The target is a YokE-like PH domain-containing protein from Hungatella; the sequence shown may be one domain of it. The starting binder is a nanobody, the single variable domain of a heavy-chain-only antibody. All complexes and outcomes described here were computed from modelled structures; none was measured.

Target sequence: MDEDLMFETGTKILEDRLKEADFDNIFVLFEQVCNSDDILTFTLKGYSESFQFVFDEYSYAIVFENGSCRTVKGTISLPDVTFRIHKAVALDIINGRVYSAVAHMNGDVDYIGYKDGAIRFISILENVLDEITDLARRYGA

Starting nanobody sequence: QVQLVETGGGLVQPGGSLRLSCTASGFLLEDYITTWYRQAPGKQRELVAVILKGGVVTNYTDSVRGRFTISRDNTKNMVYLQMNSLKPEDTAVYYCNVLYSTSWGQGTQVTVSS

Computed backbone of the complex, before any changes:
Amino acid sequence: MDEDLMFETGTKILEDRLKEADFDNIFVLFEQVCNSDDILTFTLKGYSESFQFVFDEYSYAIVFENGSCRTVKGTISLPDVTFRIHKAVALDIINGRVYSAVAHMNGDVDYIGYKDGAIRFISILENVLDEITDLARRYGA
Amino acid sequence: QVQLVETGGGLVQPGGSLRLSCTASGFLLEDYITTWYRQAPGKQRELVAVILKGGVVTNYTDSVRGRFTISRDNTKNMVYLQMNSLKPEDTAVYYCNVLYSTSWGQGTQVTVSS
């Protein structure tokens, strides 16, 4: 776990300074948190599902395979769920300005694939973002 | 102030059932991951079950899978642990907790004895 990156990125989120240049770091931290946080590793045990994200010109994937999480910069074949989100909306969701379920109801998040999978991912994301920002919430000034 | 209170423990025979409740004052449980832990005498506290925000994603330690069910009722601000087919090995003090809390409640004692 890269705690310095986590604190720096979490601070950017809390100070509303996260930008599209930070997407690479968000996905790196997502993978690290899912693979090393005690609660999330317990939660994800045995879980397999794959997610493609398209943020305008950016593409990323998150693959869960038997509880392990890996992220990919680019596209993967046959994802279980594909999310299509404008990059500004993705930043709003990550910064906590817009709840992801509300953004979906407003039509700002399109997805193709299993509805239950999309709901599962949203729940995982909210909990990963809590972990990424945890150090900054407790030790930031 | 923020507090978590566990209730519903007791003495039961093997094969019996209990439902534990976790209630919160000062905050909404729906905004947090909620966990159940247990601690048997002389053992370390162990994670038993988890329910993520949204209430859709749950998981369990292997020894209770299929017997225990974690759930939440956001209208009552409660999280539950339904424990069926109880075994003597389930005897412990059960605690609920939320992610990022370092404070533990008193817990609720579950004793499974013939």

Residues are numbered sequentially along each chain as shown, not by an antibody scheme.

The modelled site lay on two helical stretches of the target and the loop residues beside them. One stretch, around Ile39 to Leu44, offered mostly nonpolar side chains, with Asp37 and Lys45 flanking it. The other ran from Ile119 to Asp134 and became strongly acidic towards its end, with Glu126, Asp130, Glu131 and Asp134. In the starting design, CDR2 of the nanobody lay across both stretches, CDR1 covered Ile39, and CDR3 reached Ile39 and the acidic end.

**Candidate 1: Val50→Tyr + Tyr100→Arg**

The first candidate carried two substitutions. Val50, in CDR2, had packed against target Phe42 and Thr43. Tyr100, in CDR3, had hydrogen-bonded through its side chain to the backbone of Asp130 and Glu131 and had packed against Asp134.

The pair ranked worse than the starting design, which remained the incumbent. Neither new side chain could be placed with confidence, so the contacts do not explain the result. The arginine's positive charge might have been expected to suit the acidic surface, but the two effects cannot be separated.

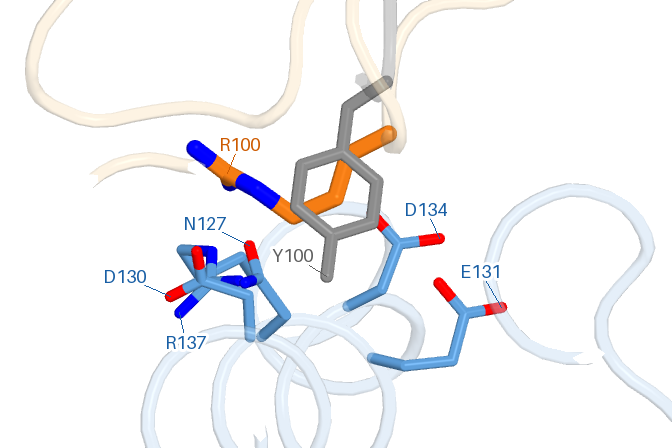
Close-up of Tyr100→Arg near target residues Asn127, Asp130, Glu131, Asp134 and Arg137, with the old side chain in gray, the new one in orange and the target's residues in blue. Only one of the repeated predictions is pictured each time, with dashes for its possible hydrogen bonds; the text follows the consensus of the predictions, so the two can differ.

**Candidate 2: Ile33→Val**

Ile33 sat in CDR1 and packed against target Ile39 and Asn127. The substitution to valine shortened this nonpolar side chain slightly.

Predicted binding was greatly improved, and the valine design became the incumbent. The contacts do not account for this: Val33 made only marginal contact with Ile39 and Asn127, and hydrogen bonds elsewhere, from Lys53 and Tyr100 of the binder, were lost from the model.

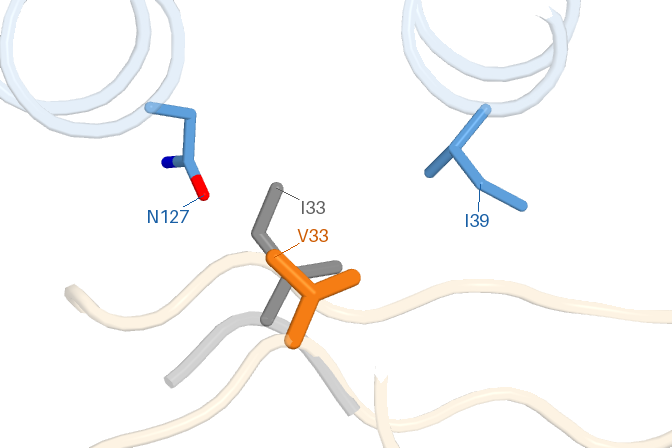
Close-up of Ile33→Val beside target residues Ile39 and Asn127.

**Candidate 3: Tyr100→His**

In the incumbent, the side chain of Tyr100 hydrogen-bonded to target Glu131 and packed against Asp134. Histidine is smaller, still aromatic, and can carry a positive charge.

This candidate ranked better and was carried forward. His100 kept the hydrogen bond to Glu131 but gave up the packing on Asp134. A plausible inference is that a side chain able to become positively charged suits this acidic patch better than a neutral phenol.

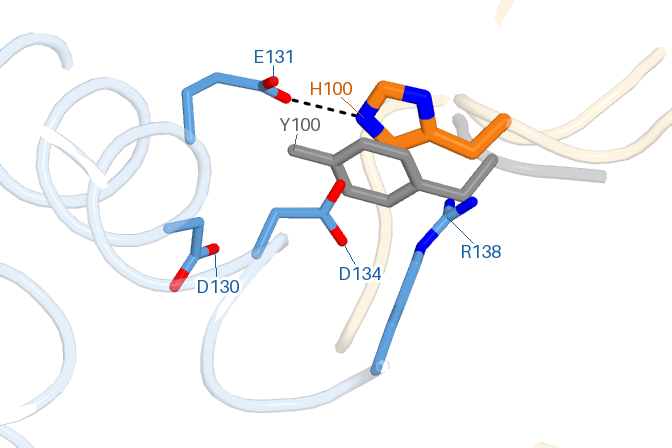
Close-up of Tyr100→His near target residues Asp130, Glu131, Asp134 and Arg138.

**Candidate 4: Leu52→Ile + Leu99→His**

Leu52, in CDR2, packed against target Thr43, Ile124 and Asn127. Leu99, in CDR3, packed against Ile39. One substitution exchanged similar nonpolar side chains, while the other introduced a polar ring.

Together they were predicted to improve binding, and the double variant became the incumbent. Ile52 kept the earlier contacts and added Ser123. His99 still packed against Ile39 and now hydrogen-bonded to Asp37 and Glu131. The new polar contacts with acidic residues may have helped, but the pair was not separated, so neither substitution can be given the credit.

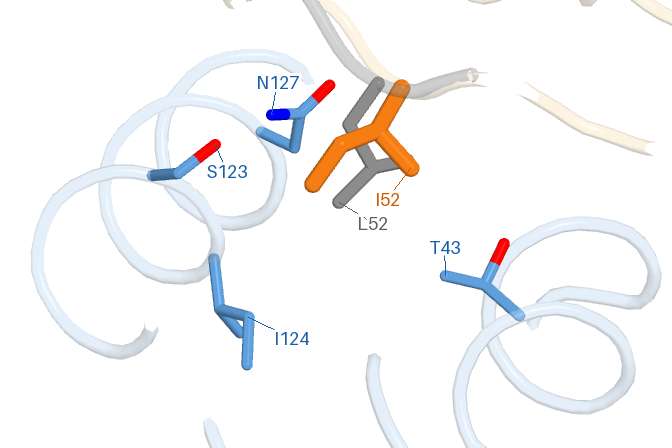
Close-up of Leu52→Ile near target residues Thr43, Ser123, Ile124 and Asn127.

**Candidate 5: Asn59→Glu**

Asn59, in CDR2, used its side chain to hydrogen-bond to the backbone of target Phe42, Thr43 and Lys45, and it packed against Phe42 and Thr43. Glutamate is longer and negatively charged.

The modelled interface deteriorated markedly, and the incumbent was retained. Glu59 packed against Phe42, Thr43 and Lys45, but the hydrogen bonds to the backbone were gone. Proximity to the positively charged Lys45 apparently did not make up for them.

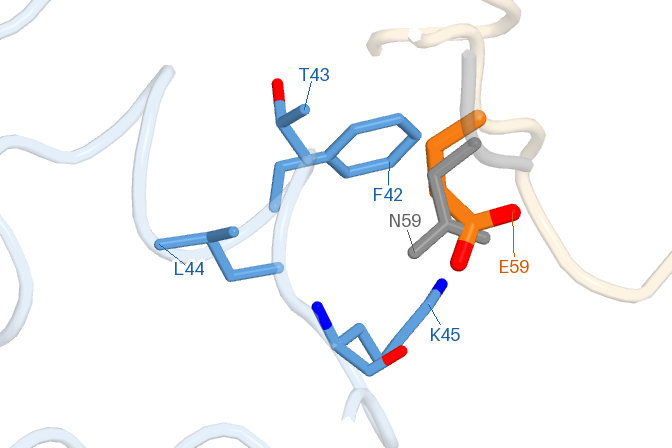
Close-up of Asn59→Glu near target residues Phe42, Thr43, Leu44 and Lys45.

**Candidate 6: Asn59→Asp**

The same asparagine, with the same backbone hydrogen bonds, was next replaced by aspartate, which is nearly identical in size but carries a negative charge in place of the neutral amide.

Predicted binding was greatly reduced, so the incumbent stood. Asp59 had no reliable modelled position. Because size barely changed, the likely inference is that the neutral amide itself mattered here.

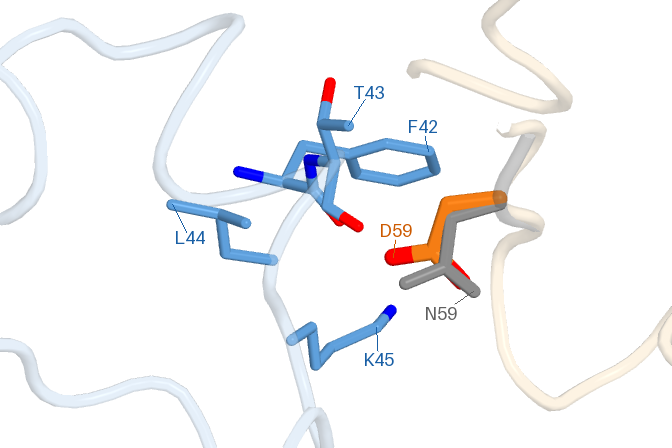
Asn59→Asp laid onto the earlier design's pose, with target residues Phe42, Thr43, Leu44 and Lys45.

**Candidate 7: Lys53→Gln + Asn59→Trp**

Lys53, in CDR2, formed salt bridges with target Glu126 and Asp130, packed against Glu126, and hydrogen-bonded through its own backbone to Ser123 and Asn127. Asn59 held its usual hydrogen bonds to the backbone of Phe42, Thr43 and Lys45. This candidate replaced both residues.

It ranked far worse, leaving the incumbent in place. Neither new side chain was confidently positioned. Glutamine has no charge with which to form the lysine's salt bridges, and tryptophan is much bulkier than asparagine; either change could have contributed.

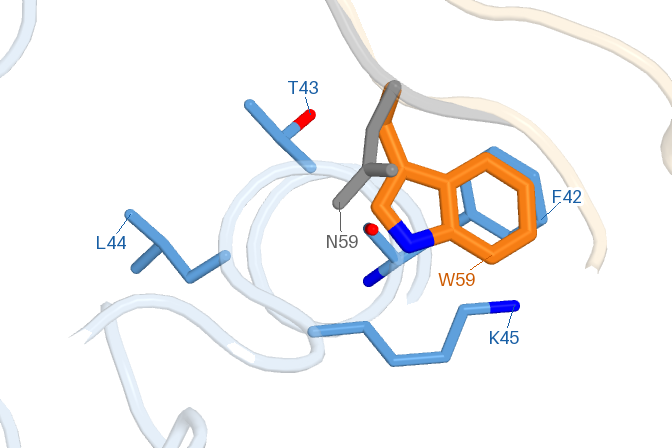
Asn59→Trp laid onto the earlier design's pose, with target residues Phe42, Thr43, Leu44 and Lys45.

**Candidate 8: Asn59→Met**

Here Asn59 alone was replaced, exchanging its hydrogen-bonding amide for a flexible, largely nonpolar side chain next to target Phe42 and Thr43.

The substitution was predicted to impair binding severely and was not kept. No dependable placement emerged for Met59. The result is consistent with a need for polarity, since methionine is poorly suited to replace the amide's hydrogen bonds.

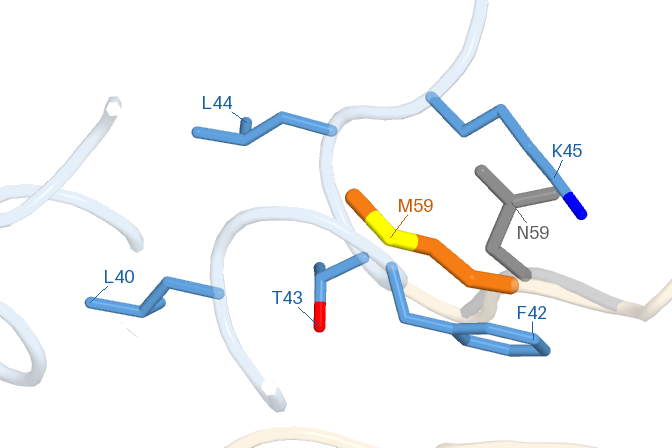
Asn59→Met laid onto the earlier design's pose, with target residues Leu40, Phe42, Thr43, Leu44 and Lys45.

**Candidate 9: Asn59→Leu**

Leucine is close to asparagine in size but wholly nonpolar. It took the place of the same side chain and its hydrogen bonds to the backbone of Phe42, Thr43 and Lys45.

Again the ranking fell a long way, and the incumbent was unchanged. Leu59 could not be located confidently. Its side chain cannot hydrogen-bond at all, which probably outweighed any attraction to the neighbouring Phe42.

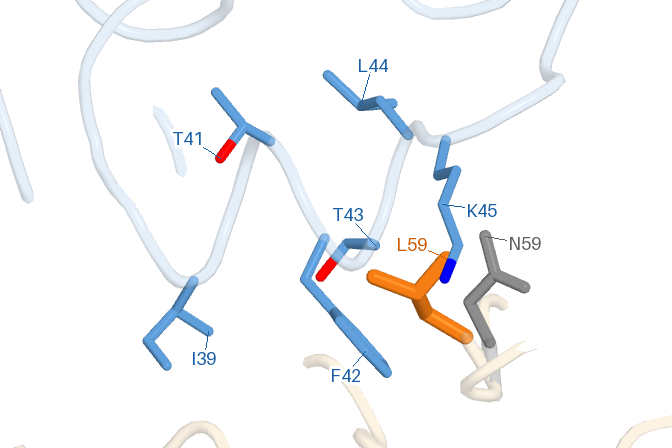
Asn59→Leu laid onto the earlier design's pose, with target residues Ile39, Thr41, Phe42, Thr43, Leu44 and Lys45.

**Candidate 10: Val50→Leu**

Val50 packed against target Phe42 and Thr43. Leucine kept the nonpolar character and added bulk.

Predicted binding was much reduced, and valine stayed in the incumbent. Leu50 kept both contacts and gained Ile39, yet hydrogen bonds from binder residues Lys53 (to Ser123) and His99 (to Asp37) disappeared. The larger side chain may have disturbed its surroundings, so that extra local packing brought no net benefit.

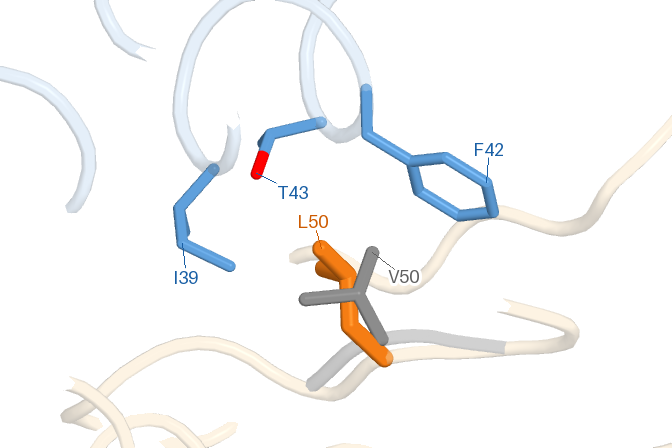
Close-up of Val50→Leu near target residues Ile39, Phe42 and Thr43.

**Candidate 11: Val33→Ile**

This substitution returned CDR1 position 33 to its original residue, now alongside Ile52, His99 and His100. Val33 had made only slight contact with target Ile39 and Asn127.

The candidate ranked better and became the incumbent. Ile33 packed against both Ile39 and Asn127, as a slightly larger nonpolar side chain might be expected to do. Since the opposite exchange had also been favoured earlier, the preference at this position appears to depend on the rest of the design.

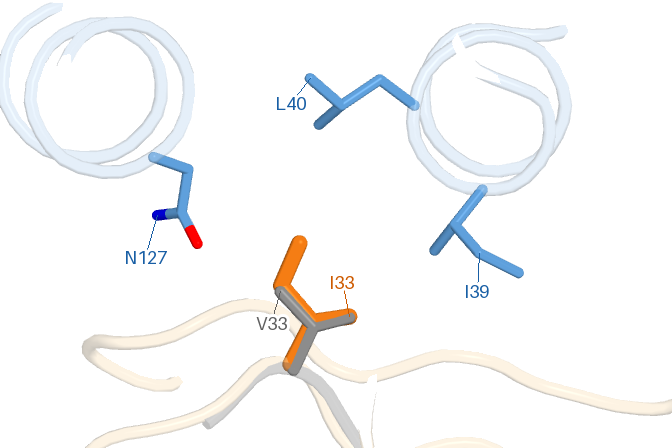
Close-up of Val33→Ile near target residues Ile39, Leu40 and Asn127.

**Candidate 12: Gly54→Ile + Asn59→Trp**

Gly54, in CDR2, lay at the edge of the contact with target Ser123. Asn59 still hydrogen-bonded to the backbone of Phe42, Thr43 and Lys45 and packed against Thr43. Both were replaced by much larger, nonpolar residues.

The modelled interface was far poorer, and the incumbent was retained. Neither side chain had a trustworthy position. Added bulk and the loss of the amide are both possible causes, and this pair cannot tell them apart.

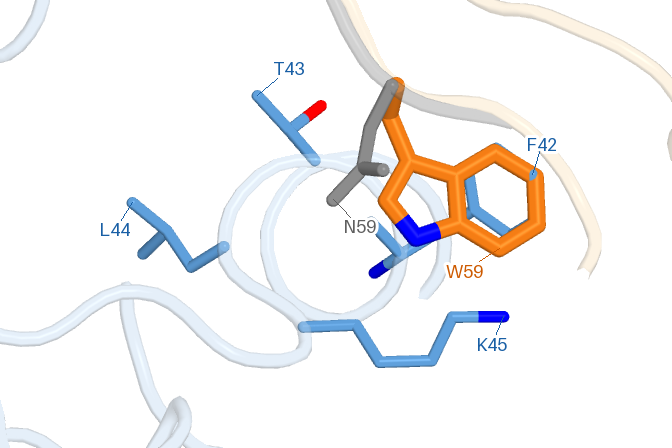
Asn59→Trp laid onto the earlier design's pose, with target residues Phe42, Thr43, Leu44 and Lys45.

**Candidate 13: Asn59→Lys**

Lysine put a long, positively charged side chain where Asn59 had made its backbone hydrogen bonds.

Predicted binding was reduced, and the substitution was dropped. Lys59 packed against target Phe42, Thr43 and Lys45 but hydrogen-bonded only to the backbone of Lys45. The lost hydrogen bonds, together with a positive charge close to Lys45, offer a reasonable explanation.

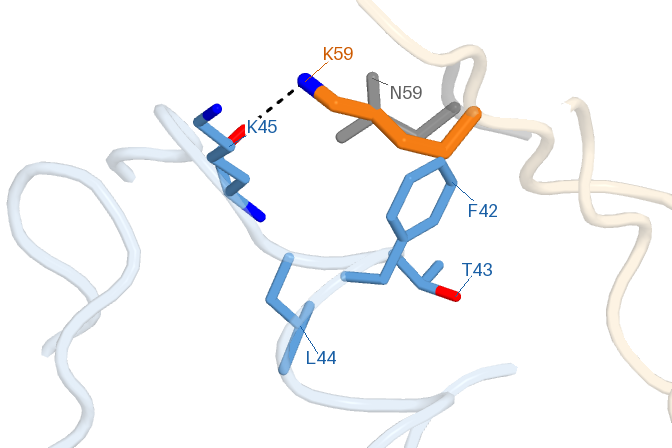
Close-up of Asn59→Lys near target residues Phe42, Thr43, Leu44 and Lys45.

**Candidate 14: Asn59→Ser**

Serine is polar like asparagine, but shorter. It was tried against the same set of hydrogen bonds to Phe42, Thr43 and Lys45.

It ranked worse, and asparagine remained. Ser59 packed against Phe42 and Thr43 and kept a hydrogen bond to the backbone of Phe42, but not those to Thr43 and Lys45. Polarity alone was seemingly not enough; the smaller side chain replaced only part of the network.

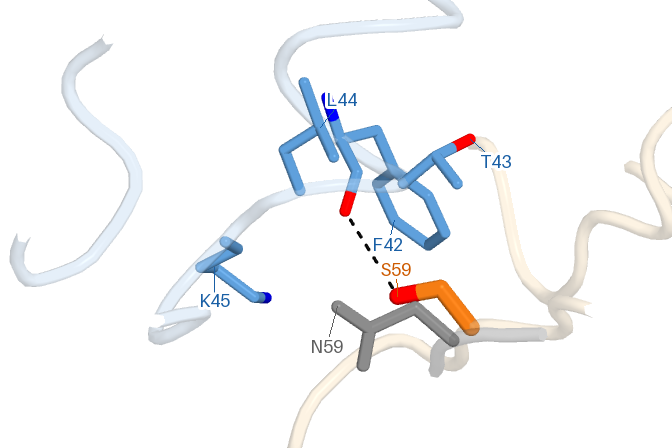
Close-up of Asn59→Ser near target residues Phe42, Thr43, Leu44 and Lys45.

**Candidate 15: Ile52→Thr**

Ile52 packed against target Thr43, Ser123, Ile124 and Asn127. Threonine is similarly branched but smaller and more polar.

The substitution was predicted to impair binding, and the incumbent kept its isoleucine. Thr52 hydrogen-bonded to Ser123 and packed against Asn127, but contact with Thr43 and Ile124 was lost, as was the backbone hydrogen bond from Lys53 to Ser123. The new polar contact probably did not repay the lost nonpolar packing.

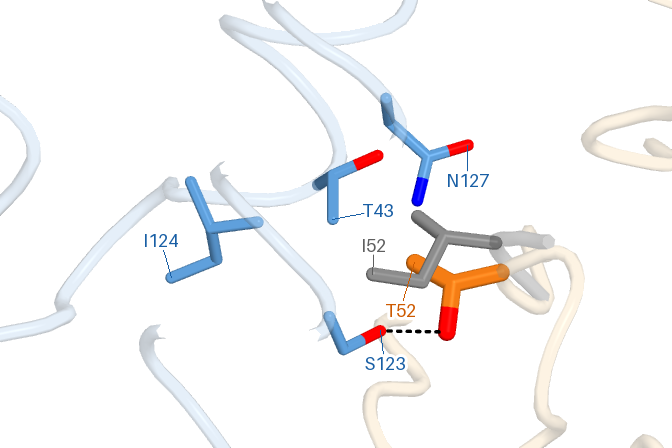
Close-up of Ile52→Thr near target residues Thr43, Ser123, Ile124 and Asn127.

**The final design**

The best-ranked design overall was the incumbent established by candidate 11. It differed from the start by Leu52→Ile, Leu99→His and Tyr100→His, with Ile33 restored, and its predicted binding was far better than that of the starting nanobody.

Final nanobody sequence: QVQLVETGGGLVQPGGSLRLSCTASGFLLEDYITTWYRQAPGKQRELVAVIIKGGVVTNYTDSVRGRFTISRDNTKNMVYLQMNSLKPEDTAVYYCNVHHSTSWGQGTQVTVSS

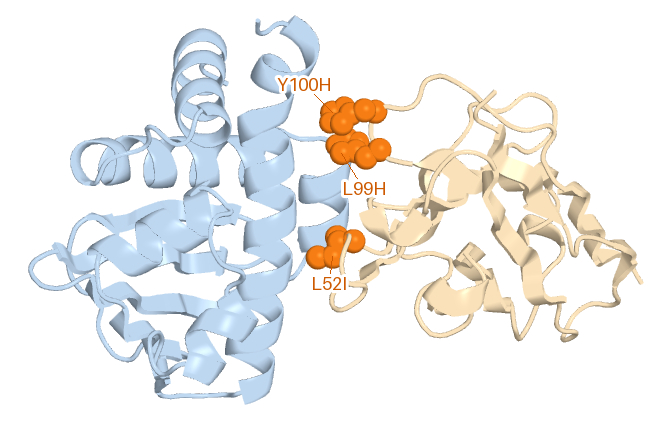
The whole final complex, with the target in pale blue, the binder in pale orange and the side chains that differ from the start as orange spheres.

**What this target wants from a binder**

The predictions most clearly favoured asparagine at position 59, where its side chain hydrogen-bonded to the backbone of target Phe42, Thr43 and Lys45. Acidic, basic, nonpolar and smaller polar replacements all ranked worse; tryptophan was tried only alongside other substitutions.

Beside it, position 50 favoured a compact nonpolar residue: valine outranked leucine, while tyrosine was tested only in a pair. Position 52 favoured isoleucine over threonine, in keeping with its nonpolar packing on Thr43 and Ile124, though its advantage over leucine was never isolated. Position 33 suited a nonpolar side chain against Ile39, with the choice between valine and isoleucine depending on context.

Towards the acidic end, the predictions favoured histidine over tyrosine at position 100, hydrogen-bonded to Glu131. His99 came from a favoured pair and reached Asp37 and Glu131, but its own contribution is unresolved. Lys53 matched Glu126 and Asp130 by charge; its replacement was tested only in combination, so keeping it is a sensible inference, not a demonstrated need.

The main things to avoid are giving up the Asn59 hydrogen bonds for bulk or charge, enlarging position 50, and trading the nonpolar contacts of position 52 for polarity.